Substitutions in a minibinder against a Pseudomonas carboxymuconolactone decarboxylase family protein

Target sequence: MRKQRTSQSRILNRHPVESLKHLIHLRASQINQCGFCVKMHTREAREANETNERLDRLIVWRHVSDFTSAERAALAWTDQLLSAFHRAITSGSTTTLTVMLAQEISTALKG

Starting binder, 94 residues: DPLRARAAERLRPLREAAARGEPLTMTVRPERRDGVRRRTITVRAGDHVARYDRVRTPDGRVTRTLTLDGRPVPIPPDFSHQEFLEVVTLVLAN

In silico complex, binder last:
């Protein structure tokens, strides 16, 4: 992946925290159906050397193999939190979610 | 971006509790009282509690606050619930 640097913008070793931030932001924008947010976070992810293939397939991340186990854990977490938020808002009732932090997320983000 | 980074640093105690293997609980509570609409997101990990509130008063004014263990955490005025949840996610992972 350093070799896509002849594509010249960064080492494969993109900073794990930054890469994951962009995926989380974009996924949250898709769930919230915010078109402006999707456009903005897609652009930011491309500027941080995210591939078009992963960006195009994030909407169906559960059904493709493009994402690491740590990334999949963070995406699942994002989906769960926003789903609980939207359920509470739609129902007008309190919603509680209890989860354990997936070990893969913690491991991937320790620098 | 600098305020988000500062919020993440202020919320770091959540990470320490979660690292000890304690569960994280998120509660989302919408409420309406006397024309005031409040949306509260509470994230609890161990003995630490982060609380995000968005309050809309009858005149349409919106305010947003964040506390950790009752103490204010500075946030931008337009800091959304989505941004709060993203910051929490990154804090817990970092």
């Amino acid at each position: 992946m350093r070799k896509q640097r002849t594509s010249q913008s960064r080492i494969l070793n993109r900073h794990p925290v930054e890469s994951l931030k962009h995926l989380i932001h974009l996924r949250a924008s898709q769930i919230n159906q915010c078109g402006f947010c999707v456009k903005m976070h897609t652009r930011e992810a491309r500027e941080a050397n995210e591939t078009n293939e992963r960006l195009d397939r994030l909407i169906v991340w559960r059904h493709v193999s493009d994402f690491t186990s740590a990334e999949r854990a963070a995406l699942a977490w994002t989906d769960q939190l926003l789903s609980a938020f939207h359920r509470a808002i739609t129902s007008g009732s309190t919603t509680t979610l209890t989860v354990m932090l997936a070990q893969e997320i913690s491991t991937a983000l320790k620098g | 971006d600098p305020l988000r980074a500062r919020a993440a640093e202020r919320l770091r105690p959540l990470r320490e509790a979660a690292a000890r293997g304690e569960p994280l609980t998120m509660t989302v509570r919408p409420e309406r009282r006397d024309g005031v609409r409040r949306r509260t997101i509470t994230v609890r990990a161990g003995d630490h509690v982060a609380r995000y509130d968005r309050v809309r008063t009858p005149d349409g004014r919106v305010t947003r606050t964040l506390t950790l263990d009752g103490r204010p955490v500075p946030i931008p005025p337009d800091f959304s619930h989505q941004e709060f949840l993203e910051v929490v996610t990154l804090v817990l992972a970092n």

The target, a carboxymuconolactone decarboxylase family protein from Pseudomonas, presents a site made of a strand and a neighbouring helical surface. The binder's first strand pairs with target residues T95 to M100, ending near the target loop G92 to T94. The binder's second helix lies against the target helices, which offer the nonpolar I24, W77, L81 and F85 alongside the polar K21, H25 and N32. All structures here are computed, and every verdict on binding is a prediction rather than a measurement.

1. The variant R29->G shows a loss of predicted affinity against the starting design. Binder R29, in the first strand, rests against target T94, which glycine only grazes. Binder P30 picks up T94 but leaves target A88, and binder L92 leaves target L101. Glycine probably costs both side-chain packing and strand rigidity. The starting design remains the running best.

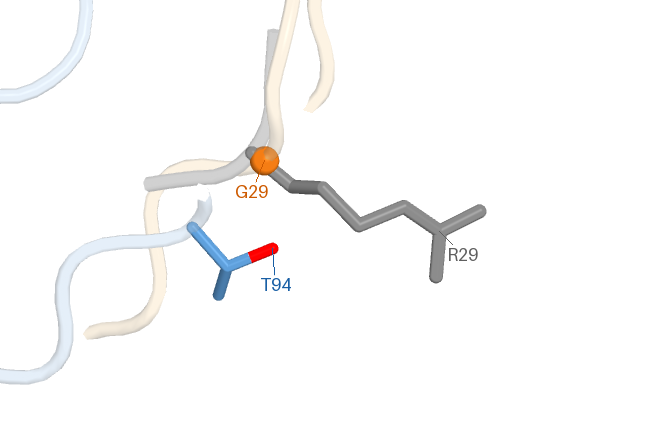
R29->G beside target T94, with the old side chain in gray, the new residue in orange and the target in blue. Dashes in these pictures mark polar contacts in a single prediction; some don't hold up in repeat predictions, and the text doesn't count them.

2. Swapped into the running best, R15->Y, V28->S and R39->M impair predicted binding. In the binder's first helix, tyrosine gives up the hydrogen bond from R15 to target S106, though it also removes a positive charge near target K110. Binder S28 keeps the backbone hydrogen bond to target T95 but loses valine's packing against target F85 and A88. Binder M39, in the second strand, still meets target I89. The lost nonpolar contact at position 28 is a plausible cause, but it is not tested alone. All three substitutions are discarded.

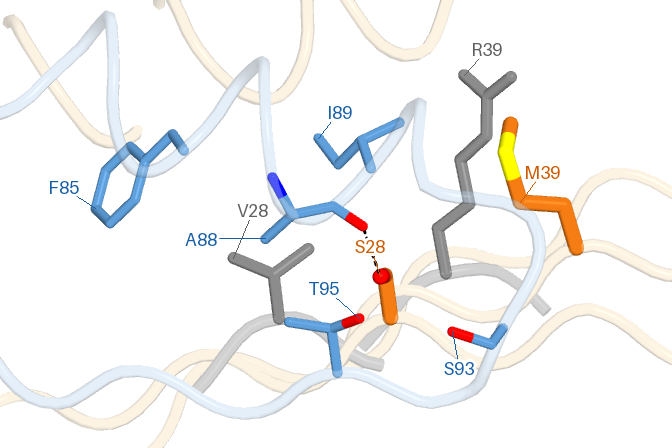
V28->S and R39->M with target F85, A88, I89, S93 and T95.

3. Compared with the running best, T89->I is predicted to bind better. Binder T89, in the second helix, touches target I24 and W77 and forms a hydrogen bond to W77. Isoleucine forfeits that bond, keeps the packing and extends it to target T78 and L81. Binder L90 also gains target I24, while binder L24 and A93 lose target W77 and L109, respectively. Filling this largely nonpolar pocket appears to be worth more than the hydrogen bond. The variant becomes the running best.

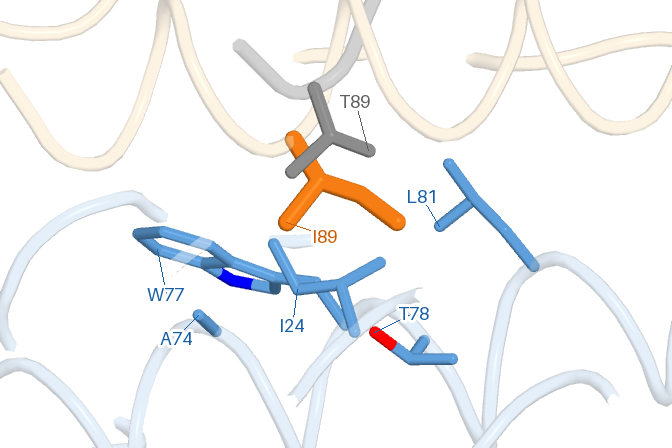
T89->I among target I24, A74, W77, T78 and L81.

4. Modelled binding after F79->M and H81->N is worse than that of the running best. Binder position 79 lies in a loop and makes no lasting target contact with either side chain, while position 81, in the second helix, meets target F85 before and after. Binder L85 gains target L82 and F85, but binder E86 and L92 lose target I24 and L101, respectively. These mixed changes do not show which substitution is responsible, and the pair is set aside.

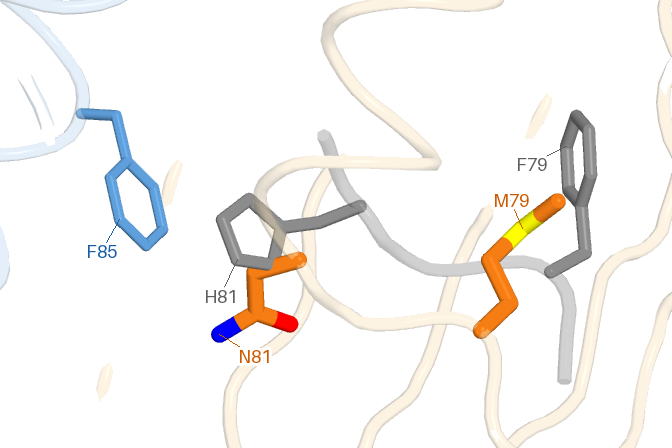
H81->N and F79->M with target F85.

5. The variant R56->Q has a predicted affinity similar to that of the running best. Binder position 56 sits in the third strand, and neither arginine nor glutamine holds a contact with the target, so this charge seems to matter little to the interface. The running best is unchanged.

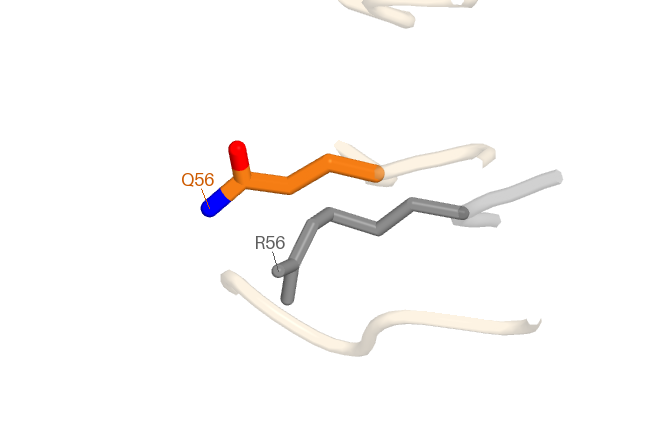
R56->Q, with no target residue near enough to draw.

6. Under P30->E, predicted binding is far worse. Binder P30, at the end of the first strand, nestles against target A88, G92 and S93. Glutamate only brushes target I89, G92 and S93. Elsewhere, binder Q82 loses target A28 and binder L85 gains target F85. The compact, rigid proline ring probably suits this turn of the target better than a long, flexible, charged side chain. Proline stays.

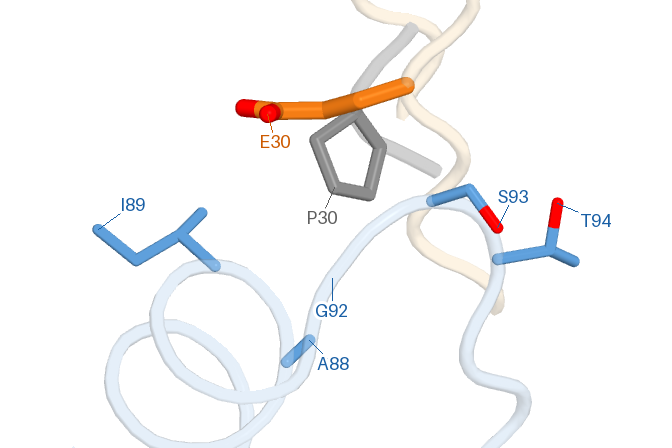
P30->E beside target A88, I89, G92, S93 and T94.

7. The variant carrying D1->S, R56->Q and H81->N shows a gain in predicted affinity. Binder positions 1 and 56 make no persistent target contact, and N81 lies against target F85 as histidine does. Along the second helix, binder L85 gains target L82 and F85, and binder E86 gains target A28. Closer seating of that helix may explain the gain. However, H81->N also appears in the losing pair of trial 4 and R56->Q is neutral alone, so no single substitution can be credited. All three enter the running best.

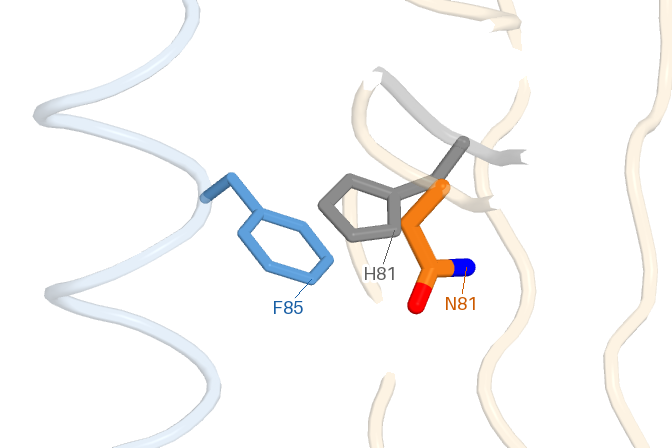
H81->N beside target F85.

8. Introduced together, R6->D and V87->T boost predicted binding. Position 6 is in the binder's first helix and position 87 in its second, and neither has a stable target contact before or after. Binder M26 gains packing against target A84, while binder L24 loses packing against target V99. The contacts do not explain the improvement. Both substitutions are carried forward.

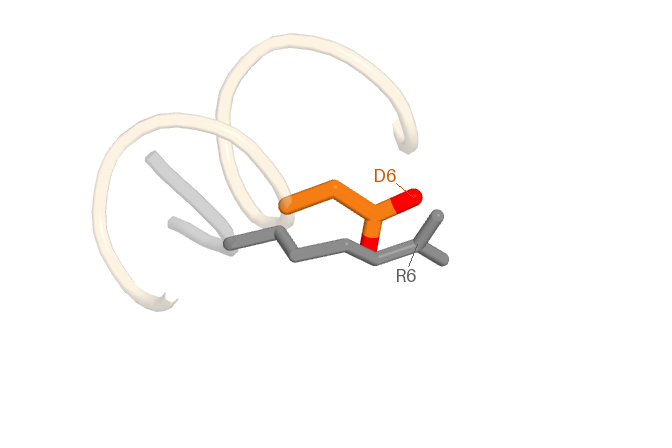
R6->D, with no target residue within drawing range.

9. Against the running best, T27->N with P30->Q is predicted to bind worse. Binder N27 loses threonine's hydrogen bond to target T96. Binder Q30 forms hydrogen bonds to the backbone of target A88, I89 and G92, and its own backbone pairs with target T94 and T95. Further along the strand, however, binder L24, T25 and M26 lose their hydrogen bonds to target V99, T98 and L97. The new bonds seem to come at the expense of the existing strand pairing. Neither substitution is kept.

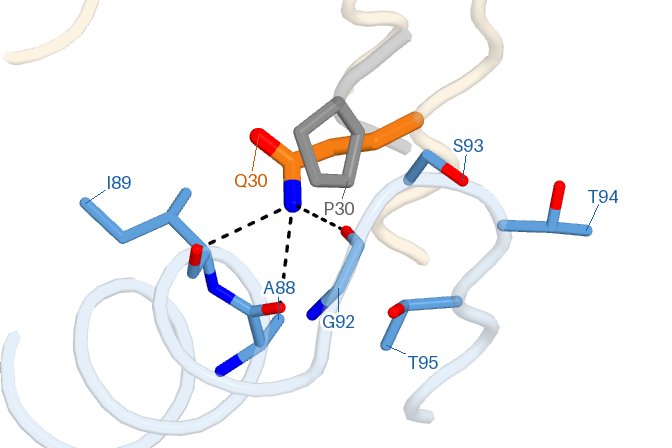
P30->Q with target A88, I89 and G92 to T95.

10. Computed binding after I89->E and A93->E is far worse than that of the running best. The binder shifts its pose. Its E89 abandons isoleucine's contacts with target I24, W77, T78 and L81 and forms a salt bridge with target K21. Binder E93 meets target T98, V99 and M100, whereas alanine only skims the target helices, and binder P23, T25 and M26 each lose contacts. The cost of burying charge on a nonpolar surface probably drives the rearrangement. The pair is rejected.

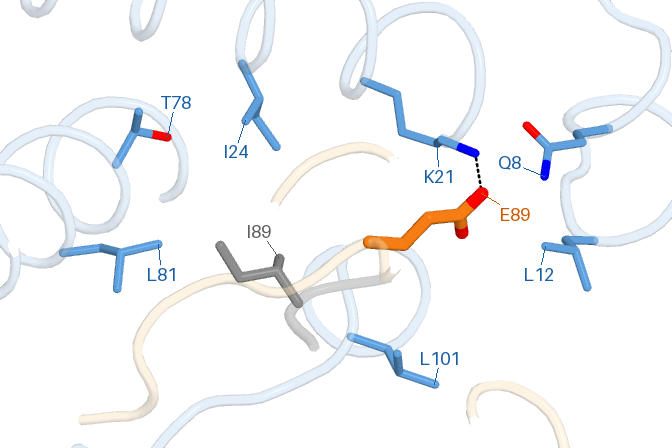
I89->E with target residues including K21, I24, T78, L81 and L101.

11. For the variant E22->R, predicted affinity is similar to that of the running best. Binder E22, in a loop, only grazes target V99 and L101. Arginine adds a backbone hydrogen bond to target L101, but neither this bond nor the reversal of charge brings a clear benefit. The running best retains E22.

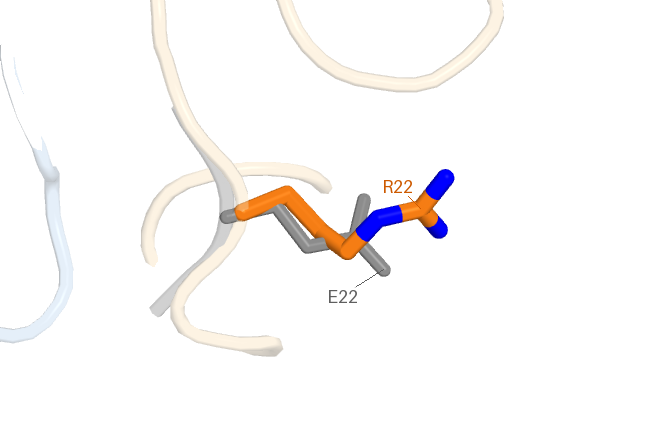
E22->R, shown without any target residue.

12. Under A93->V, binding is expected to be worse. Binder A93, near the end of the second helix, lightly touches target L20, W77, I105 and L109. Valine reaches target A74, and binder L24 gains target W77, so the contacts alone do not account for the loss. Valine's branched side chain may crowd the space or suit the helix less well. Alanine stays.

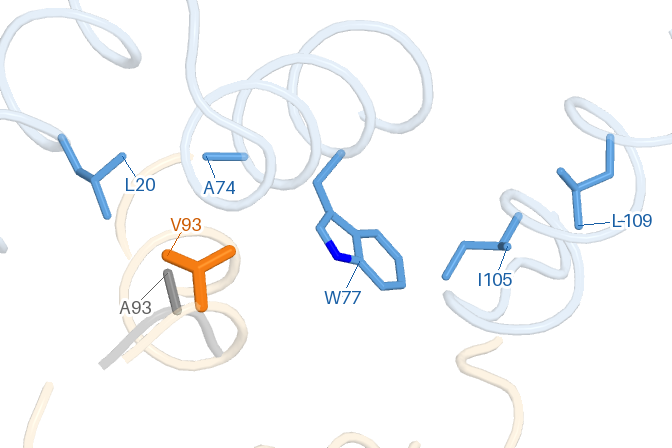
A93->V among target L20, A74, W77, I105 and L109.

13. The variant L92->H loses predicted affinity. Binder L92, in the second helix, spans target W77 and L101, whereas histidine holds only W77. Binder L24 gains packing against target W77 and V99, and binder Q82 gains a hydrogen bond to target S29, without making up the difference. A polar ring is probably a poorer match than leucine for this hydrophobic junction, and the substitution is dropped.

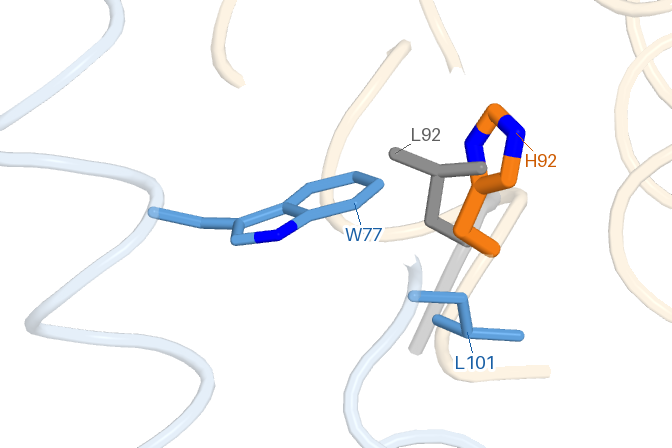
L92->H with target W77 and L101.

14. Swapped into the running best, T27->I leaves predicted binding about the same. In the binder's first strand, isoleucine replaces a hydrogen bond to target T96 with packing against the same residue, and binder T25 loses its hydrogen bond to target T98. Threonine and isoleucine are both beta-branched and well suited to strands, which may explain the tolerance. The running best keeps T27.

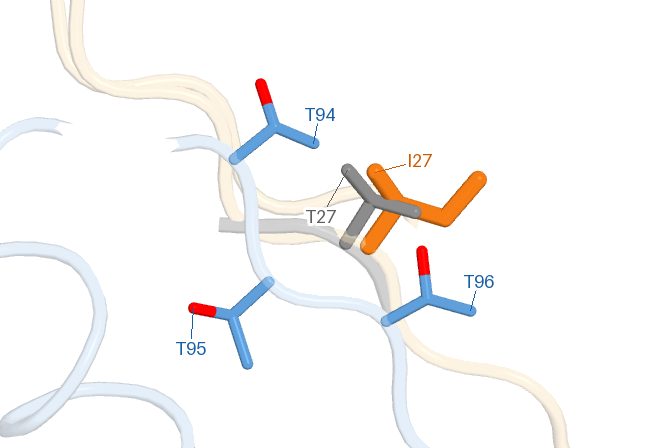
T27->I beside target T94, T95 and T96.

15. Relative to the running best, the combination E22->K, I89->L and L90->K is predicted to bind worse. The pose shifts, and binder K22 has no lasting target contact. Binder L89 keeps target W77 and L81 but loses target I24 and T78, while binder K90 meets target H25 in place of K21 and I24. Binder M26 also trades target L81 and A84 for F85. Leucine's different shape, or a new positive charge near target K21, could unseat the helix, but the trial cannot separate these effects. None of the three is kept.

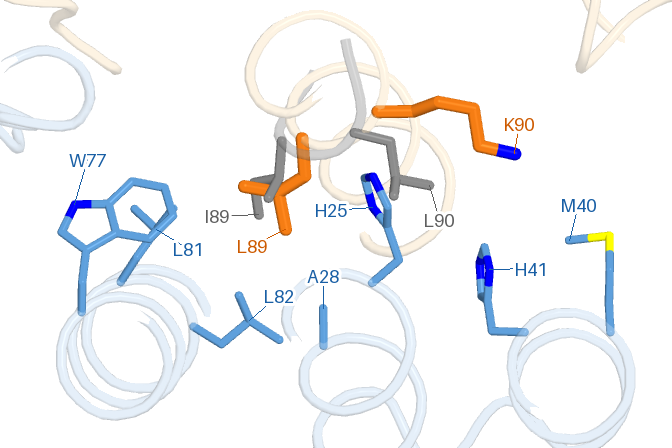
I89->L and L90->K, with the old binder laid onto the new pose, near target residues including H25, A28, W77, L81 and L82.

16. Predicted binding after P30->K is far worse than that of the running best. Lysine touches target I89 and forms a hydrogen bond to its backbone, but proline's fit against target A88, G92 and S93 is gone. Binder T25 and T27 also lose their hydrogen bonds to target T98 and T96. As with glutamate and glutamine, a long polar side chain appears unable to replace the ring. P30 is retained.

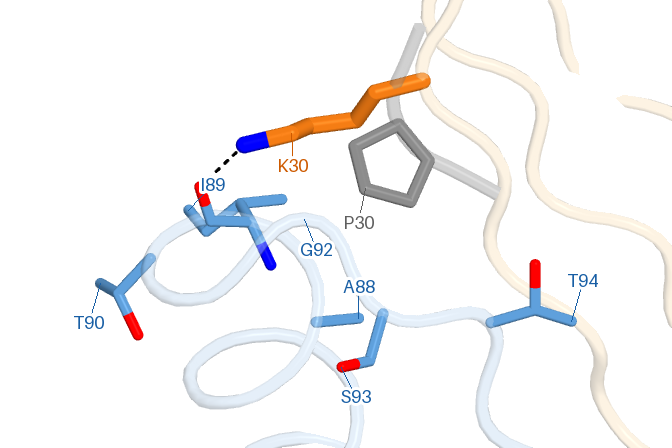
P30->K with target A88, I89, T90 and G92 to T94.

17. The variant with E22->T and L92->V has lower predicted affinity than the running best. Binder T22 is as marginal to the interface as glutamate, just brushing target L101. Binder V92 still meets target W77 and L101, while binder L24 gains target V99 and binder M26 loses target A84. The shorter valine may fill the space less fully or weaken the helix, although the contacts change too little to settle the cause. The pair is discarded.

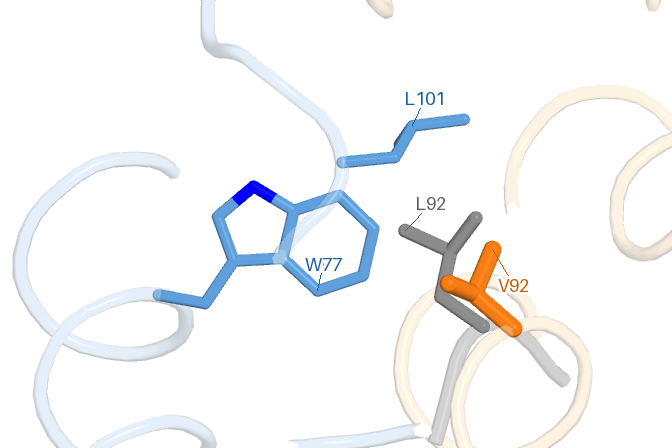
L92->V with target W77 and L101.

18. Under L24->V and T87->I, modelled binding is worse. Binder V24 keeps the first strand's backbone hydrogen bond to target V99 but lies against target W77 instead of L101. Binder position 87 still has no stable target contact. In the same helix, binder I89 gains target A74, while binder Q82 and L85 lose target A28 and L82. Binder M26 also loses target A84. Either substitution could be loosening the packing, and neither is carried forward.

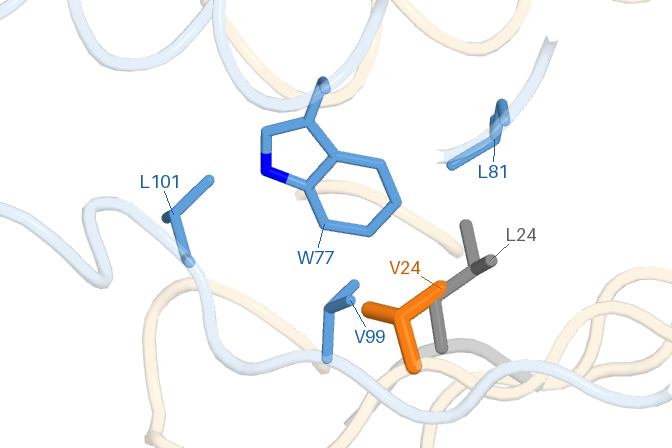
L24->V among target W77, L81, V99 and L101.

The best design overall is the one from trial 8. It carries D1->S, R6->D, R56->Q, H81->N, V87->T and T89->I, has a confidently modelled interface, and is predicted to bind far better than the starting design.

Final binder sequence: SPLRADAAERLRPLREAAARGEPLTMTVRPERRDGVRRRTITVRAGDHVARYDRVQTPDGRVTRTLTLDGRPVPIPPDFSNQEFLETVILVLAN

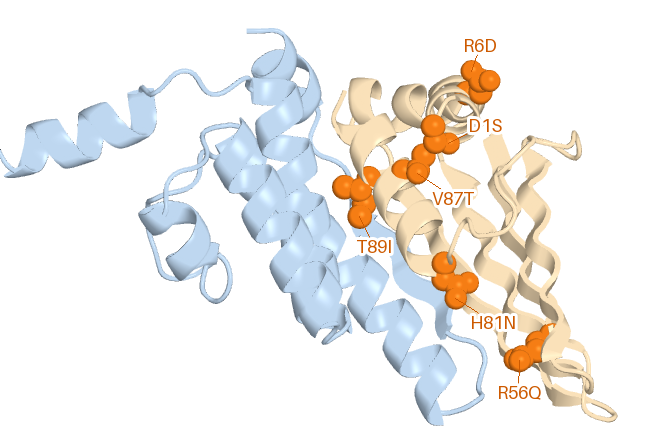
The whole final complex, with the target in pale blue, the binder in pale orange and the side chains that differ from the start as orange spheres.

The predictions favor a binder that pairs a strand with the target while seating a helix on the nonpolar surface beside it. In the strand, binder L24, M26 and V28 supply backbone hydrogen bonds to target V99, L97 and T95, and their hydrophobic side chains cover target L101, L81, A84, F85 and A88. Binder position 27 accepts threonine or isoleucine, position 29 does better with arginine than glycine, and position 30 strongly favors proline over glutamate or lysine.

In the binder's second helix, the predictions favor isoleucine at 89, the only substitution to give a gain on its own, against target I24, W77, T78 and L81. Binder leucines at 85, 90 and 92 extend this hydrophobic face, alanine is preferred to valine at 93, and binder Q82 adds a hydrogen bond to target N32. The changes to avoid are charged or polar side chains on that hydrophobic face, long polar replacements for binder P30, and new hydrogen bonds gained at the cost of the strand pairing.